# Shaping a minibinder against a PAS domain protein

The target is a PAS domain-containing protein from Alphaproteobacteria. The site spans its N-terminal helices, nearby loops and a helical region near the C-terminus, mixing hydrophobic and charged side chains.

Target sequence: MLINAETVDLVIDSATSIFSDGHGEFAEMLEQLPAAIYVTDKDGTIIYFNRACVTLSGREPVLGVDKWCVTWKLYTVEGERLPHDECPMAVAIQQRRQIRDVEAVAERPDGSRVNFIPYPTPVFNESGDLSGAVNLLLEVRQADKPRYLRQQAERCRSLANETGSSTLVETLMLMAAKYDEQALRMNR

Starting binder, 66 residues: MKKEYPEILKFAIELAKKYGGSPEINLEKLFFFIDLIENTGMTVEEAKKDENFKELIKIVKAIAKQ

Structure prediction before any mutation:
Amino acid sequence: MLINAETVDLVIDSATSIFSDGHGEFAEMLEQLPAAIYVTDKDGTIIYFNRACVTLSGREPVLGVDKWCVTWKLYTVEGERLPHDECPMAVAIQQRRQIRDVEAVAERPDGSRVNFIPYPTPVFNESGDLSGAVNLLLEVRQADKPRYLRQQAERCRSLANETGSSTLVETLMLMAAKYDEQALRMNR
Amino acid sequence: MKKEYPEILKFAIELAKKYGGSPEINLEKLFFFIDLIENTGMTVEEAKKDENFKELIKIVKAIAKQ
Repeated sequence: MLINAETVDLVIDSATSIFSDGHGEFAEMLEQLPAAIYVTDKDGTIIYFNRACVTLSGREPVLGVDKWCVTWKLYTVEGERLPHDECPMAVAIQQRRQIRDVEAVAERPDGSRVNFIPYPTPVFNESGDLSGAVNLLLEVRQADKPRYLRQQAERCRSLANETGSSTLVETLMLMAAKYDEQALRMNR
Repeated sequence: MKKEYPEILKFAIELAKKYGGSPEINLEKLFFFIDLIENTGMTVEEAKKDENFKELIKIVKAIAKQ
């Protein structure tokens, strides 16, 4: 599972562009994403979610009604109930900053639970006013970063040995070094 | 440029669907393709035409079937 901050930011920026800049031709690709992504207005009201959100949360959010998070019930990793208006998305909107590296636990209506990491990012218009927020939710199994990053580094090195392109060798070896560095940062 | 981001994501989705080895898009492969496209420095249009990039994608596909 690759959790590269630059890659996460690209996905979030794509969703921001689709909803802020009217790239309607790209909207259907968000539905195809295997990762949960949803969008709120400036008040935290959910205005879009993809199918992966339903898989993660176990329920259908009600557009224009539900606020802050698509989950049914939310907890801290310590097991404390976390009201939706105190969730990472709510914090991001209130503090006008992105939130990263905060794990949470979603309980589904059937009683099952999933650990995930949200990546909430407030969106501002050209005047600097809050216009909404985008959130990407990755299951912790999807975010087992150090082992996955090391595996990706080895894959890049293997691919570099198989291509005849010196430019791609350089690209792949750079990627491998980046993955290894990120894995070391996570292994504290 | 921000204009390119939706194009990169779309292309990475296409690659993950075509070369994923399963009917559902694998998040790991999707993120790998995004990283690959980004690190080449090529536009999506350039990458689609580049013979070395196309050959690399074939190698990735062969590995995914194992």

All structures and binding effects here are computed, not measured. Each trial modifies the baseline, the best design so far, and replaces it only if predicted binding improves.

## Trial 1

The substitutions are isoleucine 25 to threonine and leucine 27 to lysine. Both original residues touch target Pro34, with Ile25 also reaching Gln32 and Leu27 reaching Gln142.

Given this pair, the binder is predicted to bind worse. Its placement becomes uncertain, so new contacts cannot be assigned. Polar side chains may cover the target's proline poorly.

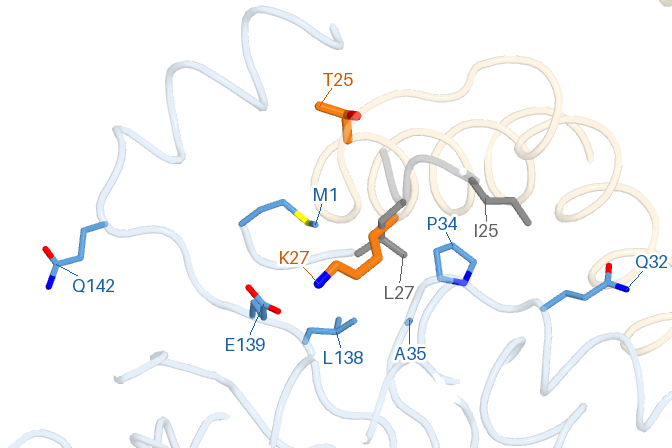
Positions 25 and 27 change to threonine and lysine (old side chains gray, new orange) near target Gln32, Pro34 and Gln142 (blue). In every panel, a dashed line is a polar contact in that particular model; only those that persist from model to model count as bonds in the text.

## Trial 2

This trial changes aspartate 35 to glutamate and glutamate 38 to leucine. Asp35 hydrogen-bonds to target Asn4, Thr7 and Tyr179, while Glu38 rests against target Leu10.

The predicted binding verdict: improved. Glu35 bonds to target Asn4 and Thr7 and reaches Met175, while Leu38 covers target Glu6 and Leu10. Longer reach and a hydrophobic partner for Leu10 may both help. Both substitutions enter the baseline.

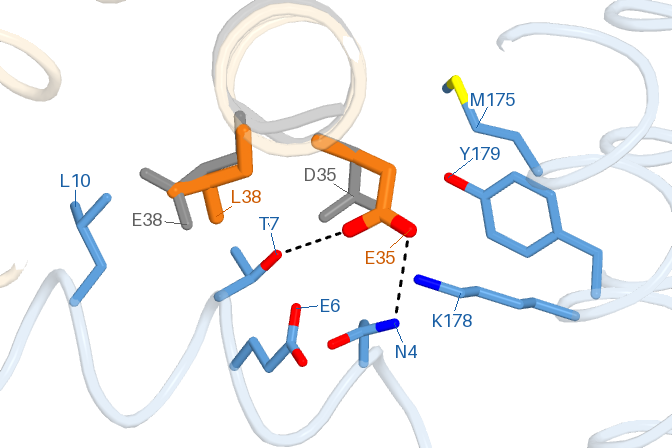
Binder Glu35 and Leu38 with target Asn4, Thr7, Leu10 and Met175.

## Trial 3

Here tyrosine 5 goes to histidine, glutamate 7 to lysine, phenylalanine 53 to arginine and isoleucine 63 to leucine. Tyr5 lies against target Asp9, Leu10 and Asp13. Glu7 has no lasting contact, and Phe53 and Ile63 graze target Leu168 and Leu159, respectively.

The model expects binding to rise sharply. His5 adds a hydrogen bond to target Asp13, and Leu63 settles against target Arg155 and Leu159. Lys7 and Arg53 make no stable contacts. Binder Glu28 also gains bonds to target Tyr148, Gln152 and Arg155. These polar links may explain the gain, though no substitution is isolated. All four are carried forward.

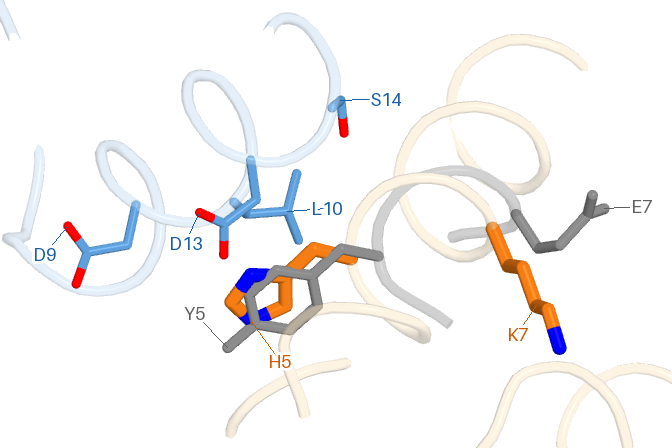
Binder His5 and Lys7 with target Asp9, Leu10, Asp13 and Ser14.

## Trial 4

The substitutions are histidine 5 to valine, isoleucine 8 to phenylalanine, leucine 9 to tyrosine and leucine 38 to tyrosine. All four originals touch target Leu10, and His5 bonds to target Asp13.

With these changes, the binder is expected to bind far worse. Val5 cannot make the Asp13 bond, and Phe8 and Tyr9 leave target Leu10, though Tyr38 stays. Three new rings may fit poorly around one leucine.

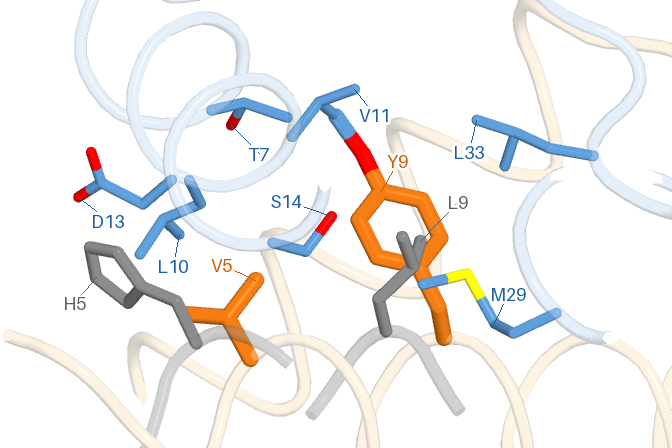
Binder Val5 and Tyr9 with target Leu10, Val11, Ser14 and Leu33.

## Trial 5

Now lysine 2 goes to leucine, phenylalanine 31 to methionine, phenylalanine 32 to leucine and glutamate 35 to aspartate. Lys2 grazes target Asp13, and Glu35 bonds to target Asn4 and Tyr179. Phe31 fits among target Met1, Ile3, Thr7, Val11 and Leu138, and Phe32 among target Arg155, Cys156, Leu159, Leu172 and Met175.

The computed binding verdict: greatly worsened. Met31 retains only target Thr7, Leu32 hardly reaches the target, and Asp35 loses target Met175. The smaller side chains probably leave both aromatic pockets underfilled.

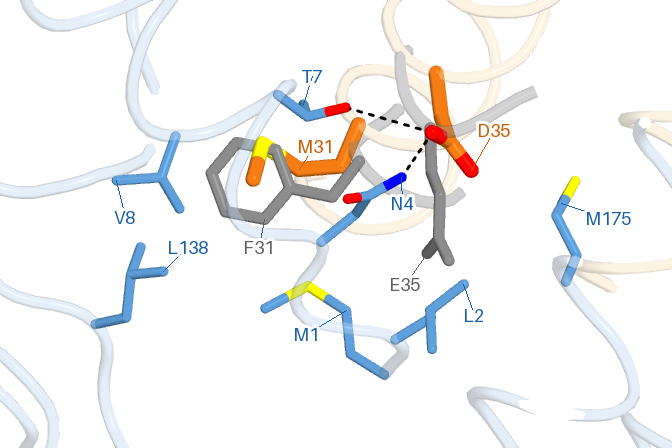
Binder Met31 and Asp35 with target Met1, Asn4, Thr7 and Leu138.

## Trial 6

This trial changes glutamate 28 to arginine and glutamate 55 to asparagine. Glu28 hydrogen-bonds to target Tyr148 and Gln152 and forms a salt bridge with Arg155. Glu55 bonds to target Thr163 and the Gly164 backbone.

For this pair, the model expects binding to fall steeply. All those bonds disappear, and Arg28 sits near target Arg141. Charge repulsion and the shorter reach of Asn55 may both contribute.

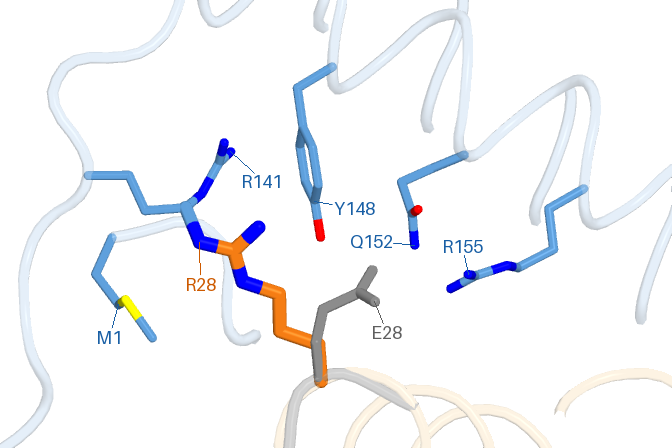
Binder Arg28 with target Arg141, Tyr148, Gln152 and Arg155.

## Trial 7

Here leucine 9 goes to phenylalanine, isoleucine 13 to valine, phenylalanine 32 to tryptophan and glutamate 55 to arginine. Leu9 and Ile13 share target Met29, Phe32 occupies its pocket, and Glu55 bonds to the target's Thr163 loop.

So altered, the binder is predicted to bind much worse. Trp32 keeps the same partners and Phe9 gains some, but Val13 loses target Gln32 and Arg55 gives up the loop bonds. Those losses may outweigh the added packing.

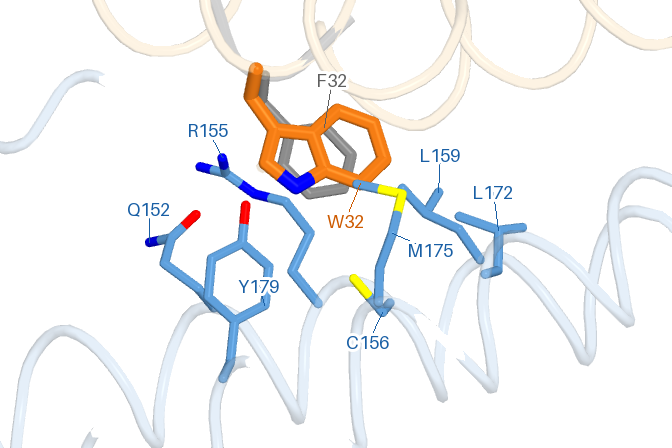
Binder Trp32 with target Arg155, Cys156, Leu159, Leu172 and Met175.

## Trial 8

The substitutions are lysine 2 to serine, isoleucine 13 to arginine, glutamate 35 to alanine and leucine 38 to asparagine. The originals touch target Asp13 (lightly), Met29, Asn4 and Leu10, respectively.

The predicted binding verdict: much worsened. The binder shifts, Arg13 only brushes target Glu25, and the other three make no lasting contact. Removing hydrophobic packing and hydrogen bonds together probably unseats it.

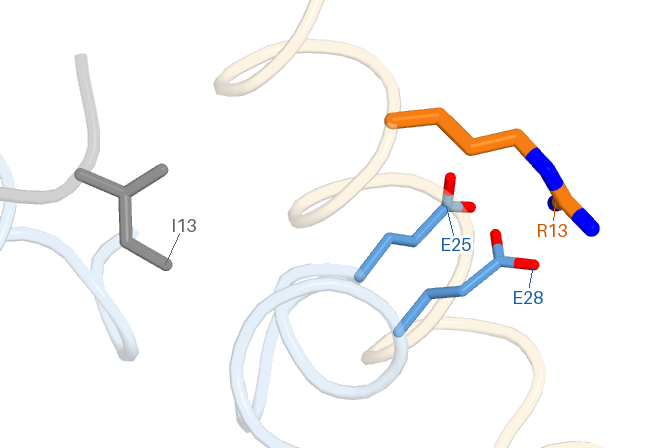
Binder Arg13 with target Glu25 and Glu28, the old binder overlaid on the new pose.

## Trial 9

This trial changes isoleucine 34 to lysine and glutamate 55 to aspartate. Ile34 touches target Leu10, and Glu55 bonds to target Thr163 and Gly164.

The model expects binding to drop sharply. Lys34 trades its packing for a hydrogen bond to target Thr7, and binder His5 loses target Asp13. Asp55 keeps its charge but neither bond, suggesting that this loop requires glutamate's length.

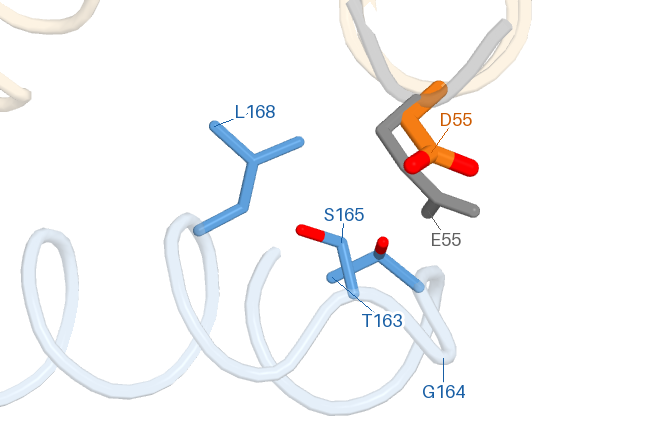
Binder Asp55 with target Thr163, Gly164 and Ser165.

## Trial 10

Now leucine 9 goes to phenylalanine and lysine 10 to isoleucine. Leu9 touches target Leu10 and Met29, while Lys10 touches target Met29 and forms a salt bridge with Glu25.

Given these substitutions, the binder is expected to bind about as well as before. Phe9 reaches target Leu10, Ser14, Leu30 and Leu33, and Ile10 meets target Phe26 and Met29. Extra hydrophobic contact may offset the lost salt bridge. The baseline stays unchanged.

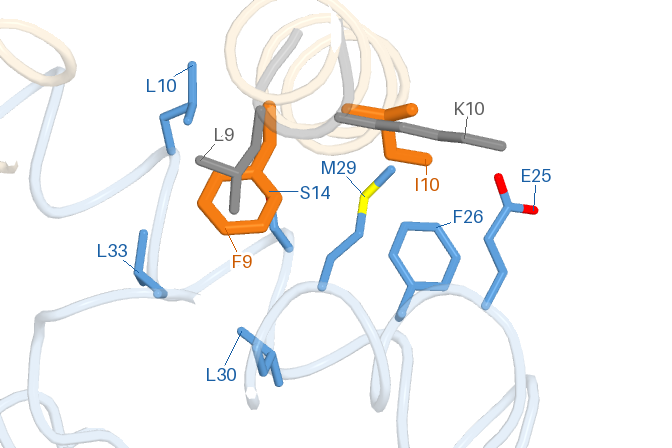
Binder Phe9 and Ile10 with target Glu25, Phe26, Met29 and Leu33.

## Trial 11

Here leucine 9 goes to tyrosine, isoleucine 13 to methionine, phenylalanine 31 to aspartate and alanine 62 to isoleucine. Leu9 and Ile13 touch target Met29, Phe31 fills its pocket, and Ala62 meets target Glu162.

The computed binding verdict: greatly worsened. Ile62 adds target Leu159, but the binder moves and the other three lose their contacts. A charge facing Phe31's hydrophobic pocket plausibly contributes.

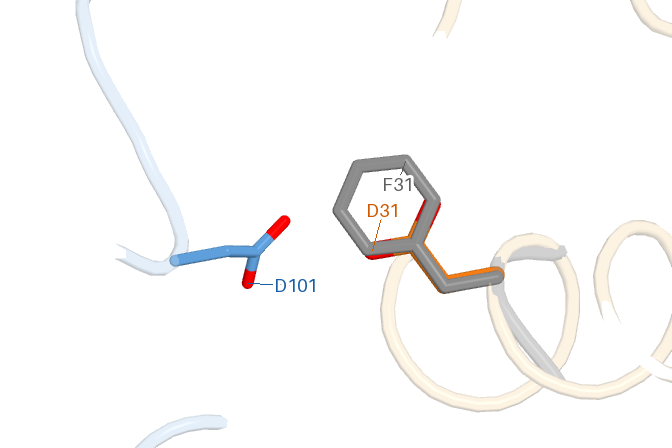
Binder Asp31 with target Asp101, the old binder overlaid on the new pose.

## Trial 12

The substitutions are lysine 2 to glutamate, leucine 27 to glycine, phenylalanine 32 to isoleucine and isoleucine 59 to leucine. Lys2 skims target Asp13, Leu27 covers target Met1, Pro34 and Ala35, Phe32 fills its pocket, and Ile59 touches target Leu159 and Thr163.

For this set, the model expects binding to fall steeply. Gly27 and Ile32 retain only glancing contacts, Leu59 moves to target Leu168, and binder Glu28 loses its salt bridge. Reduced packing probably loosens the neighboring polar links.

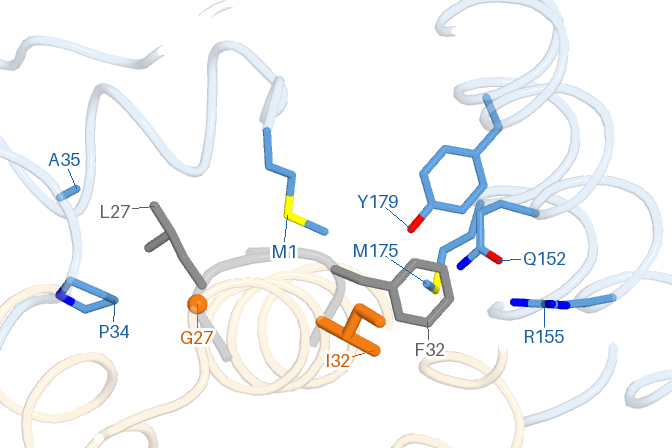
Binder Gly27 and Ile32 with target Met1, Pro34, Gln152 and Tyr179.

## Trial 13

This trial changes isoleucine 8 to phenylalanine, phenylalanine 31 to glutamine, leucine 36 to isoleucine and isoleucine 59 to threonine. Ile8 touches target Leu10 and Phe31 fills its pocket. Leu36 spans target Leu168, Thr171, Leu172 and Met175, and Ile59 meets target Leu159.

With these, the binder is predicted to bind far worse. Gln31 bonds to the target's Leu2 backbone, but packing thins at all four positions. That bond apparently cannot repay the lost hydrophobic contact.

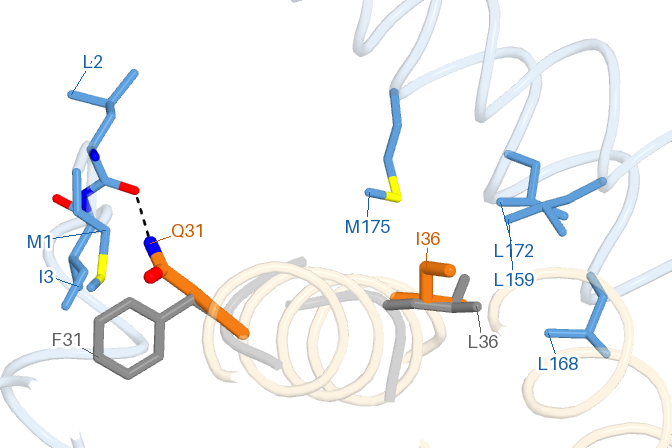
Binder Gln31 and Ile36 with target Leu2, Leu168, Leu172 and Met175.

## Trial 14

Now proline 6 goes to glycine, leucine 27 to isoleucine, phenylalanine 32 to methionine and alanine 62 to aspartate. Pro6 touches target Ser14 and Phe26, Leu27 covers target Pro34, Phe32 occupies its pocket, and Ala62 meets target Glu162.

The predicted binding verdict: much worsened. Ile27 preserves its contacts and Asp62 meets target Leu159, but Gly6 and Met32 only skim the surface. Binder Glu28 again loses its salt bridge, hinting that the Phe32 ring helps position it.

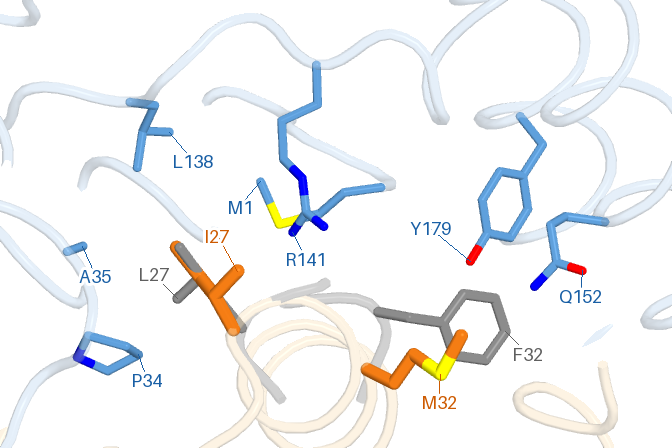
Binder Ile27 and Met32 with target Pro34, Ala35, Gln152 and Tyr179.

## Trial 15

Here leucine 9 goes to tyrosine and asparagine 39 to threonine. Leu9 touches target Leu10 and Met29, and Asn39 touches target Met175.

The model expects binding to drop sharply. Thr39 adds target Thr171, while Tyr9 and binder Ile8 both lose target Leu10. Since phenylalanine is tolerated at position 9 in trial 10, tyrosine's hydroxyl may be the problem, though the accompanying substitutions differ.

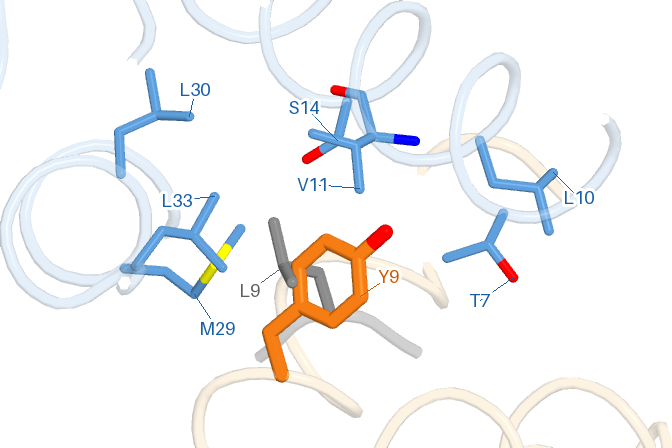
Binder Tyr9 with target Leu10, Met29, Leu30 and Leu33.

## Trial 16

The substitutions are phenylalanine 31 to lysine, phenylalanine 32 to glutamine, asparagine 39 to glutamine and leucine 56 to tyrosine. The phenylalanines fill their pockets, Asn39 touches target Met175, and Leu56 touches target Leu168.

Given these changes, the binder is expected to bind much worse. Lys31 retains only target Ile3, binder Gln32 bonds to target Gln152 and Tyr179, Gln39 moves to target Thr171, and Tyr56 keeps its partner. The new hydrogen bonds probably cannot replace two well-packed rings.

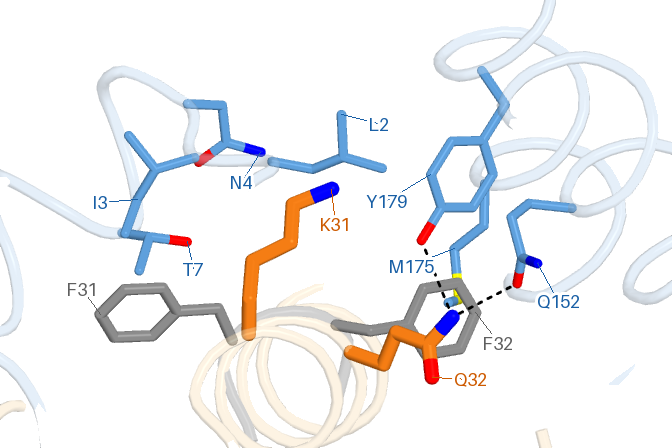
Binder Lys31 and Gln32 with target Ile3, Gln152 and Tyr179.

## The resulting design

The best design comes from trial 3 and carries His5, Lys7, Glu35, Leu38, Arg53 and Leu63. It is predicted to bind far better than the start, with a confidently modelled interface.

Final sequence: MKKEHPKILKFAIELAKKYGGSPEINLEKLFFFIELILNTGMTVEEAKKDENRKELIKIVKALAKQ

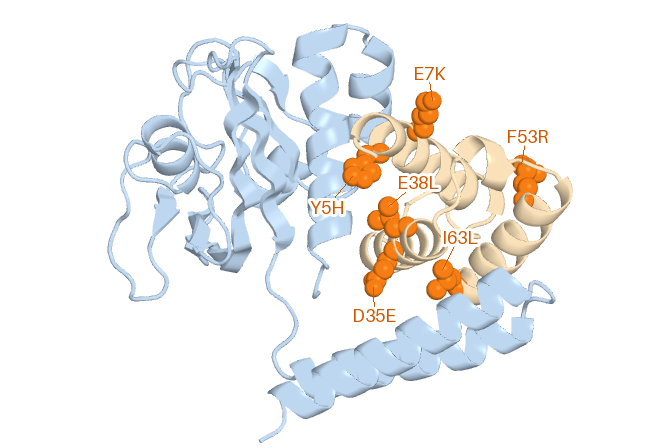
The final complex, with the target pale blue, the binder pale orange and substituted side chains as orange spheres.

## What this target wants

Substitutions are tested in groups, so individual preferences remain inferences. The predictions favor phenylalanine at binder positions 31 and 32, one facing the target's Ile3 and Leu138, the other its Leu159 and Met175. Around them, they favor aliphatic side chains: binder positions 8, 9, 34 and 38 against target Leu10, 13 against Met29, 25 and 27 against Pro34, and 36, 56, 59 and 63 along the target's C-terminal helices. Phenylalanine at 9 is tolerated alongside isoleucine at 10.

The favored polar residues combine suitable chemistry with reach: binder His5 for target Asp13, binder Glu28 for target Gln152 and Arg155, binder Glu35 for target Asn4, and binder Glu55 for the target's Thr163 loop.

The predictions argue against shrinking either phenylalanine, placing charges on hydrophobic patches, reversing or shortening those glutamates, and putting tyrosine at binder position 9.